The target is a LuxR family two-component transcriptional regulator from Bacteroidota, possibly a single domain of it.

Target sequence: MRTTMTKVIIIDRDLQLHQLYGSYFENAPEYELIGIYDKVSAVLYDMGRSMPDIIISEVSLSGISGLEGIEHLRKRDASIKILIMSQQSDFEIIKKAFKKGANGYLTKPVTRNRLFHALDSIQQYGAALGHDVAKMIISSFQRKPLKTFSKRENQIIEYLGQGFTYKDIAEKLFVTPSTVNFHIQNIYLKLNVNSKSEALEKLRQLEAFQLDHS

Starting binder sequence: MTEEEKIKKIVIFEILAYLMIAALIGKLTKEQKARLEELYDMFEEGDPDIEKELEELVAEVQKDIAKEN

Structure prediction before any mutation:
Amino acid sequence: MRTTMTKVIIIDRDLQLHQLYGSYFENAPEYELIGIYDKVSAVLYDMGRSMPDIIISEVSLSGISGLEGIEHLRKRDASIKILIMSQQSDFEIIKKAFKKGANGYLTKPVTRNRLFHALDSIQQYGAALGHDVAKMIISSFQRKPLKTFSKRENQIIEYLGQGFTYKDIAEKLFVTPSTVNFHIQNIYLKLNVNSKSEALEKLRQLEAFQLDHS
Amino acid sequence: MTEEEKIKKIVIFEILAYLMIAALIGKLTKEQKARLEELYDMFEEGDPDIEKELEELVAEVQKDIAKEN
């Protein structure tokens, strides 16, 4: 049970969103919205009187941008958690926000449930990402093509070709039979097939094609 | 999927988010980044045997960050 409320401020120049976001906090007993501002400079002016725990900021602001604001806010209090909530979904902007010290990034629109889930995640794990942002980050790591099988899937494919049962495969891989079945269903989805015999035939075709063209 | 499994998947994603941010800002070694990529593949596929490796990687990264400061 929490004994103090987490103090939150919001920086966004869209006045219609001020009303919407204010309504989100009316029934949020763990979080207190102590201010909504349209500029970073207004927040910096007020921080001598009231210190927030979390600052939620847009990127596109008049004067000091939300990205520049991260550095200014950190100079005032290094312990503040910063969540970006923005229409900006460009990866270089997202990367810059995190390099400057943001703890989370959500792309608009943000529902009440998504907002409070992100605040809880920042408080508990120090980070929050929308699923779309997470996919962009992982994609930047030069991942394998989508039709490439994972290491675990390749291990299972090998044993399937040898005629082993799900139980035998589970024992060989030190996992449960339900885990093996889970991977086999993913293999079928990647191959667009509905049965073991179809999967094995498709795999033989793919292996022969790759040898002919490599 | 049970409600317990749904909650577990949410928690796993929140921990992955921490590691993804750490990777993006240069706090993971090359080997740790490769391990994160594999964990994300396991998460996307819904592999239930992700927790031990995830916990080990988080602990390593947190320890590495503490040494830098």

All structures and outcomes here are computed predictions, not measurements, and real binding may differ.

## Round 1: F13Q

Binder F13, on the first helix, rests against target H131 and A134. What happens when it becomes glutamine?

Result: The substitution is predicted to diminish binding and is dropped. Q13 makes no lasting contact with the target, probably because a flexible, polar side chain cannot replace the ring's broad nonpolar face.

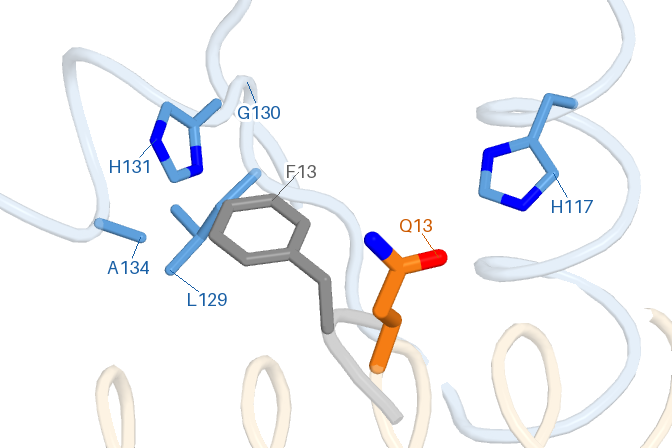
F13Q near target H131 and A134, with the old side chain in gray, the new one in orange and target residues in blue. In every panel, a dashed line is a polar contact in that particular model; a bond that most other predictions lack is treated as absent in the text.

## Round 2: A17I

Binder A17, one helical turn along, touches target L129. How does the larger isoleucine fare?

Result: It underperforms badly in silico, and alanine stays. The binder has no reliably predicted placement on the target. A likely explanation is that the branched side chain is too bulky for this spot.

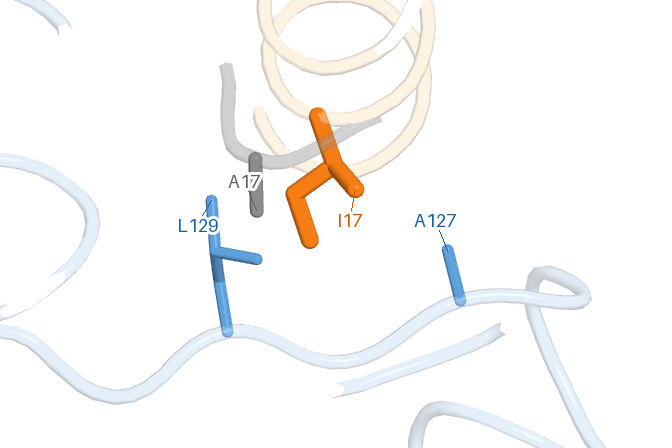
A17I beside target A127 and L129.

## Round 3: K33I

Binder K33, on the second helix, lies against target F141. What does isoleucine do here?

Result: A predicted gain, and K33I is carried forward. I33 touches the same ring, so the benefit plausibly comes from giving it a fully nonpolar partner in place of a charged, flexible one.

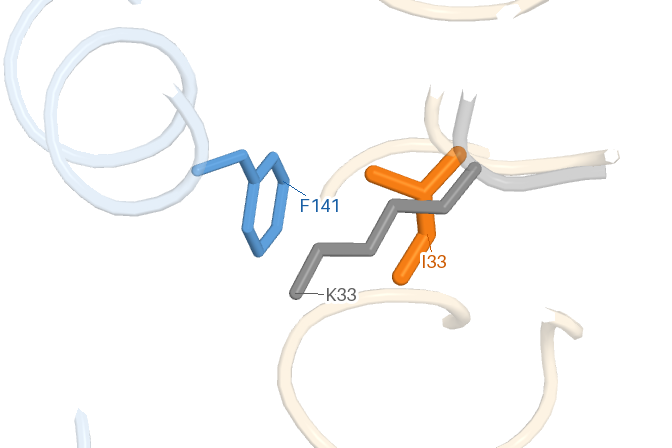
K33I next to target F141.

## Round 4: E14R, A23E, L36M and D41E

Binder E14 hydrogen-bonds to target H117 and also contacts S121 and Y125, while binder A23 sits against F141. Binder L36 grazes I138 and F141, and binder D41 grazes Q142. What follows from changing all four?

Result: The set is disfavored by the calculation and discarded. The binder sits differently, with R14 against target L129 and H131. E23 only brushes F141, M36 brushes R143, and E41 has no consistent partner. A charge beside F141 may be unwelcome, but no single substitution can be blamed.

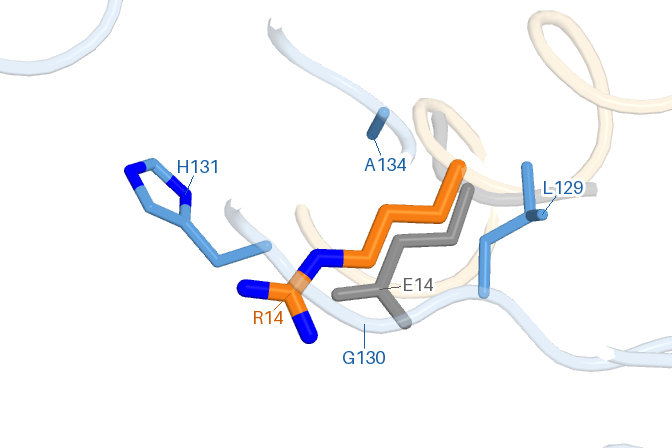
E14R near target L129 and H131, with the old binder laid onto the new pose.

## Round 5: E37I

Binder E37, a turn beyond I33, contacts target F141 and Q142. How does isoleucine compare?

Result: E37I is predicted to boost binding and joins K33I in the best design so far. I37 keeps both partners. As at position 33, a hydrocarbon side chain probably covers F141 more favorably than a charged one.

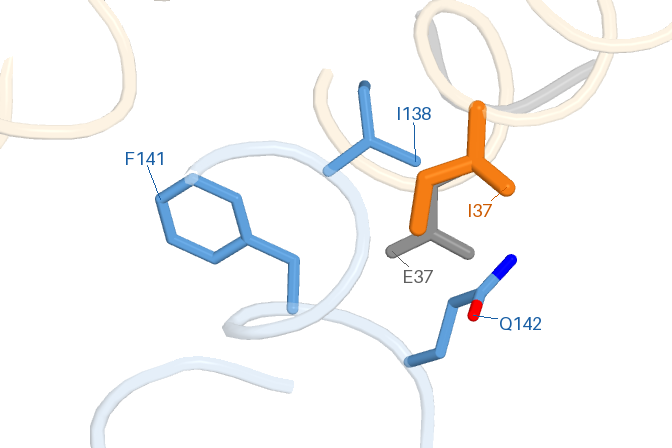
E37I with target I138, F141 and Q142.

## Round 6: I25V

Binder I25, on the first helix, meets target F98 and K99. Does shortening it to valine matter?

Result: The prediction is essentially unchanged, so isoleucine stays. V25 reaches the same residues, suggesting that the extra carbon contributes little.

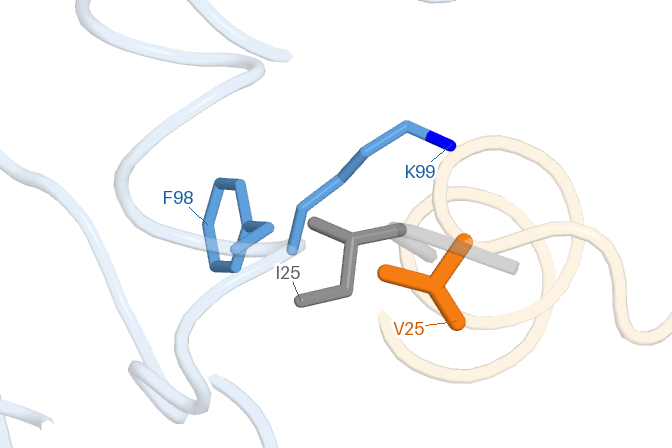
I25V beside target F98 and K99.

## Round 7: E14G

In the best design so far, binder E14 hydrogen-bonds to target H117 and S121 and lies against Y125. What if glycine takes its place?

Result: The two designs perform about equally in silico, and E14G is not adopted in this round. G14 only skims S121 and Y125, while binder A17 picks up target A128. The lost hydrogen bonds may be worth little, since exposed polar groups can also bond with water, or the new contact may compensate.

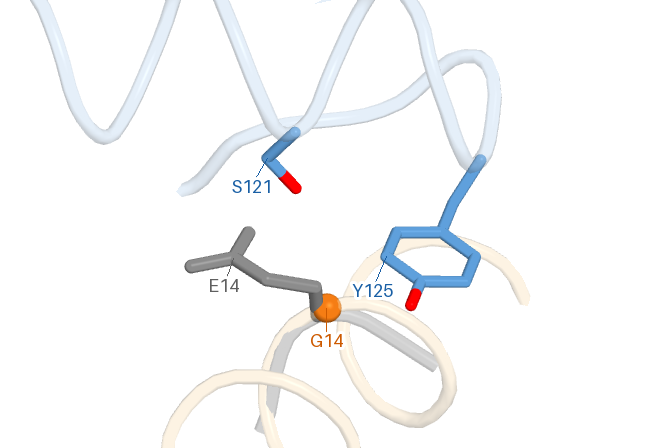
E14G near target S121 and Y125, with the old binder laid onto the new pose.

## Round 8: D49N

Binder D49, on the third helix, has no regular contact with the target. What comes of removing its charge with asparagine?

Result: The calculation shows no clear preference, and D49 remains. N49 also stays off the target. The hydrogen bond from binder E14 to target S121 disappears, with no evident cost.

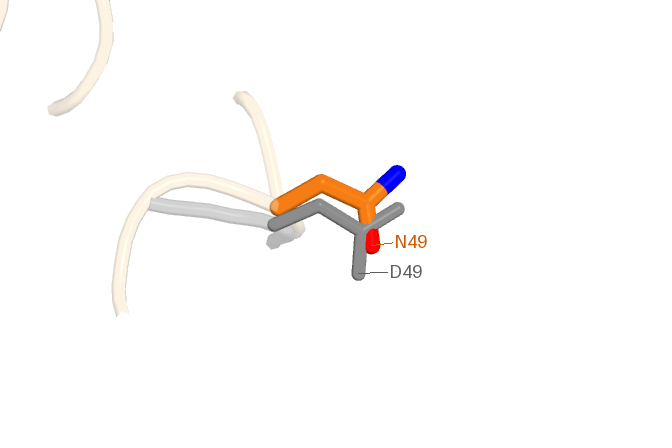
D49N, with no target residue close enough to be drawn.

## Round 9: I10D, E14G, A34Q and E53A

Binder I10 rests against target H117, and binder E14 bonds to H117 and S121 while touching Y125. Binder A34 and E53 have no persistent target partners. How do these four substitutions fare together?

Result: The combination outperforms the best design so far in silico, and all four are kept. D10, Q34 and A53 make no stable target contact, and G14 just skims S121 and Y125. The contacts do not explain the gain. E14G alone was neutral, and the others are not tested separately, so the credit belongs to the set.

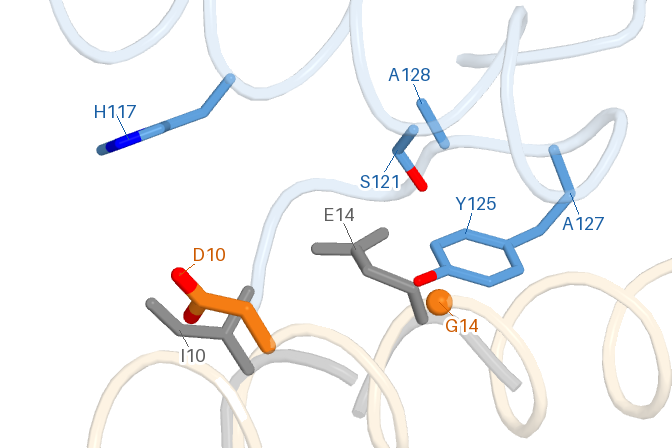
E14G and I10D near target H117, S121 and Y125.

## Round 10: I25V

Binder I25 still touches target F98 and K99. How does valine do in the updated design?

Result: Again there is neither a predicted gain nor a loss, and I25 is retained. V25 keeps both contacts, so either branched nonpolar residue appears adequate.

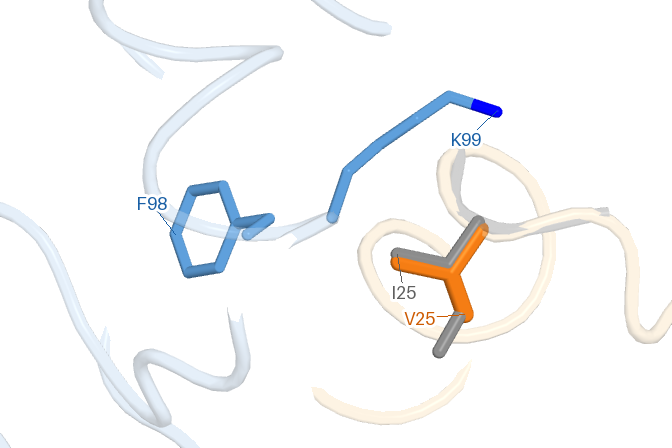
I25V with target F98 and K99.

## Round 11: T29S

Binder T29 lies in the loop between the first two helices, without a settled target contact. What is the effect of serine?

Result: Predicted binding holds level, and threonine stays. S29 does not engage the target either, and its hydroxyl may preserve any local role in the loop.

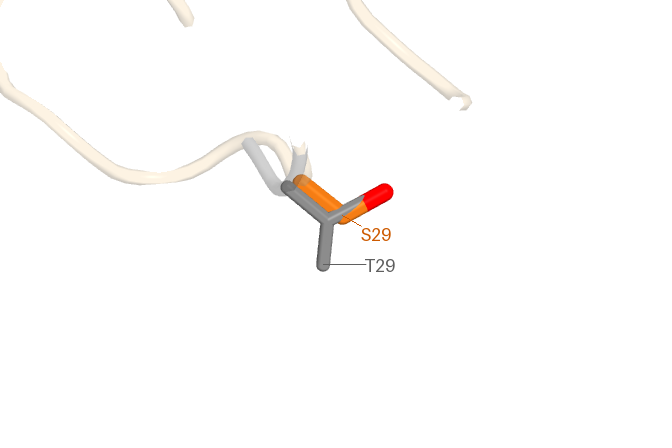
T29S, with no target residue near enough to be shown.

## Round 12: I15P, A17S, I25L and Y40L

Binder I15 contacts target Y125, and binder A17 contacts L129. Binder I25 meets F98 and K99, and binder Y40 meets I138. What happens when all four change?

Result: A large predicted loss, and the set is rejected. P15, L25 and L40 keep their partners, but the binder shifts. S17 touches target A127, A128 and L129 and hydrogen-bonds to the L129 backbone. Binder I7 reaches target H117, and binder D10 meets R114 and forms a backbone hydrogen bond with H131. Meanwhile, binder F13 loses H131 and A134.

Proline tends to disrupt helices, making P15 a suspect, although its effect is not isolated. Added contacts need not mean a better design.

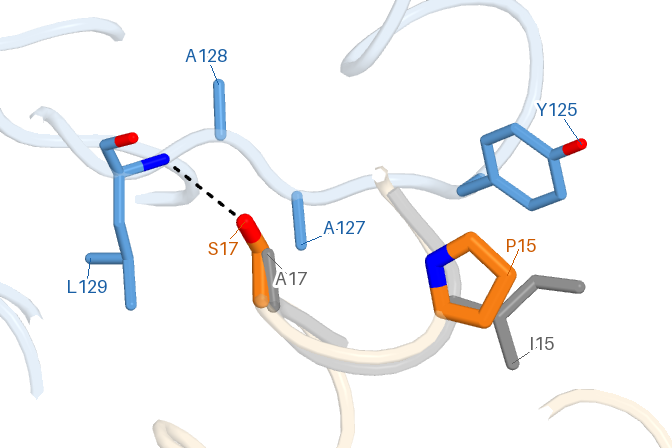
A17S and I15P near target Y125, A127, A128 and L129.

## Round 13: I15L

Binder I15 leans on target Y125. How does its isomer leucine compare?

Result: The calculation rates them about the same, so I15 stays. L15 also touches Y125, suggesting that this ring accepts either nonpolar shape.

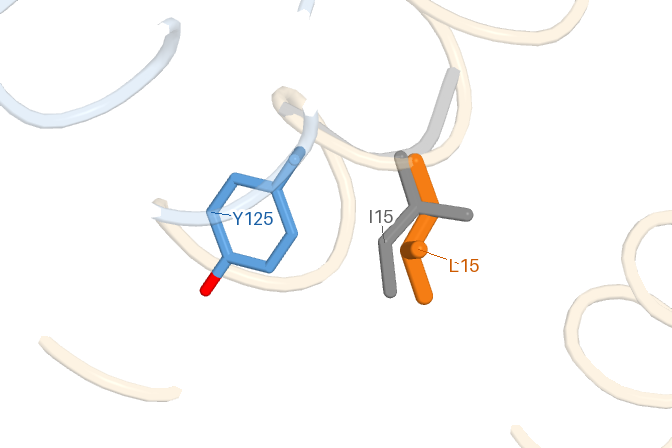
I15L beside target Y125, with the old binder laid onto the new pose.

## Round 14: A17S

Binder A17 sits against target L129. What does serine do on its own?

Result: Little changes in silico, and alanine is retained. S17 keeps the L129 contact. Given the outcome with isoleucine, small size seems to matter more here than polarity. A17S alone is also unlikely to explain the loss in round 12.

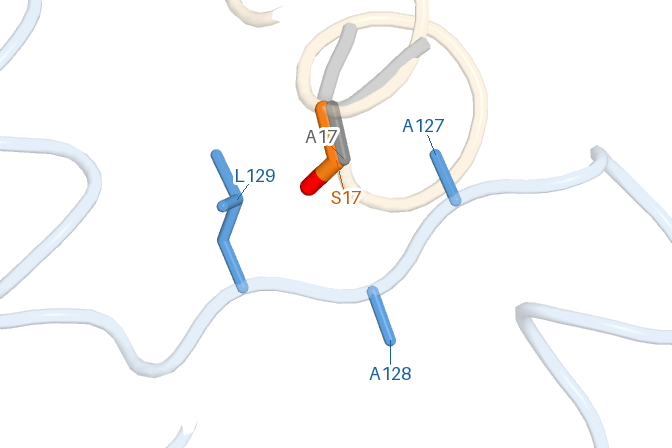
A17S near target A127, A128 and L129.

## Round 15: L36D

Binder L36, on the second helix, makes only glancing contact with target I138. What happens with aspartate?

Result: L36D is strongly disfavored by the calculation and dropped. D36 has no sustained target contact, but losing so light a touch hardly explains the outcome. Leucine may help hold the binder's helices together, a role that a short, charged side chain would fill poorly.

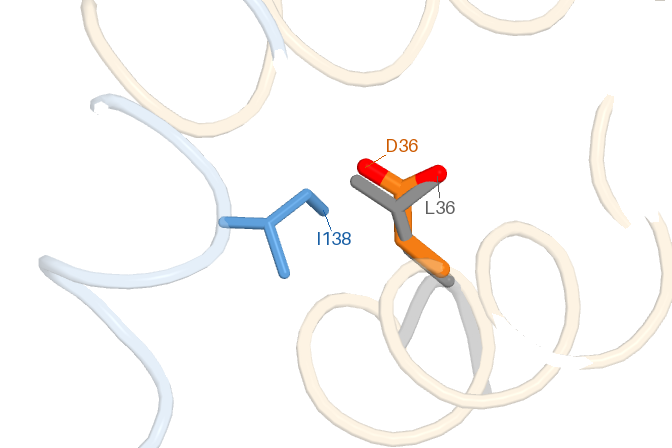
L36D near target I138.

## The final design

The best design overall is the one from round 9, carrying I10D, E14G, K33I, A34Q, E37I and E53A. It far outperforms the starting binder in silico, and its interface is predicted with confidence.

Final binder sequence: MTEEEKIKKDVIFGILAYLMIAALIGKLTKEQIQRLIELYDMFEEGDPDIEKALEELVAEVQKDIAKEN

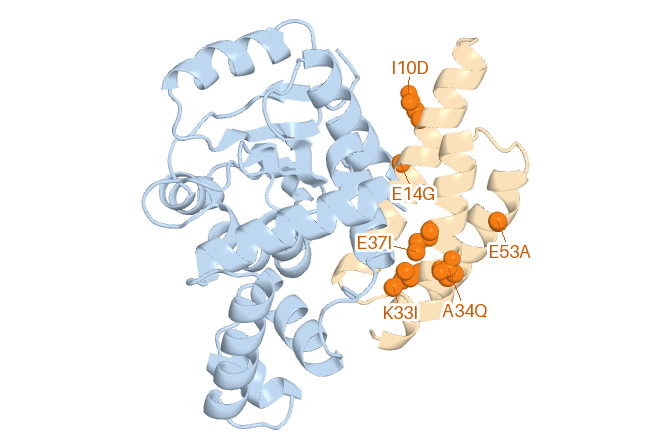
The final complex, with the target in pale blue, the binder in pale orange and side chains that differ from the start as orange spheres.

## What this target wants

The predictions favor a largely nonpolar face built from two binder helices. On the first, M20, I21 and L24 together cover target F91, K95, F98, A127, L129, A134, I137 and I138, though none of the three is varied. Binder V11 and I15 meet target Y125, and binder I25 meets F98 and K99. Leucine serves equally at 15, as does valine at 25. Position 13 favors phenylalanine over glutamine against target H131 and A134, and position 17 favors a small residue beside target L129.

On the second helix, the clearest predicted gains come from isoleucine at 33 and 37, which join binder A23 around target F141. Binder Y40 contacts target I138 nearby. The hydrogen bonds from binder position 14, by contrast, appear dispensable.

The calculations argue against bulk at 17, aspartate in place of L36 and charged side chains at 33 and 37. Proline within the first helix is also worth avoiding, though that advice rests on general chemistry and one combined round.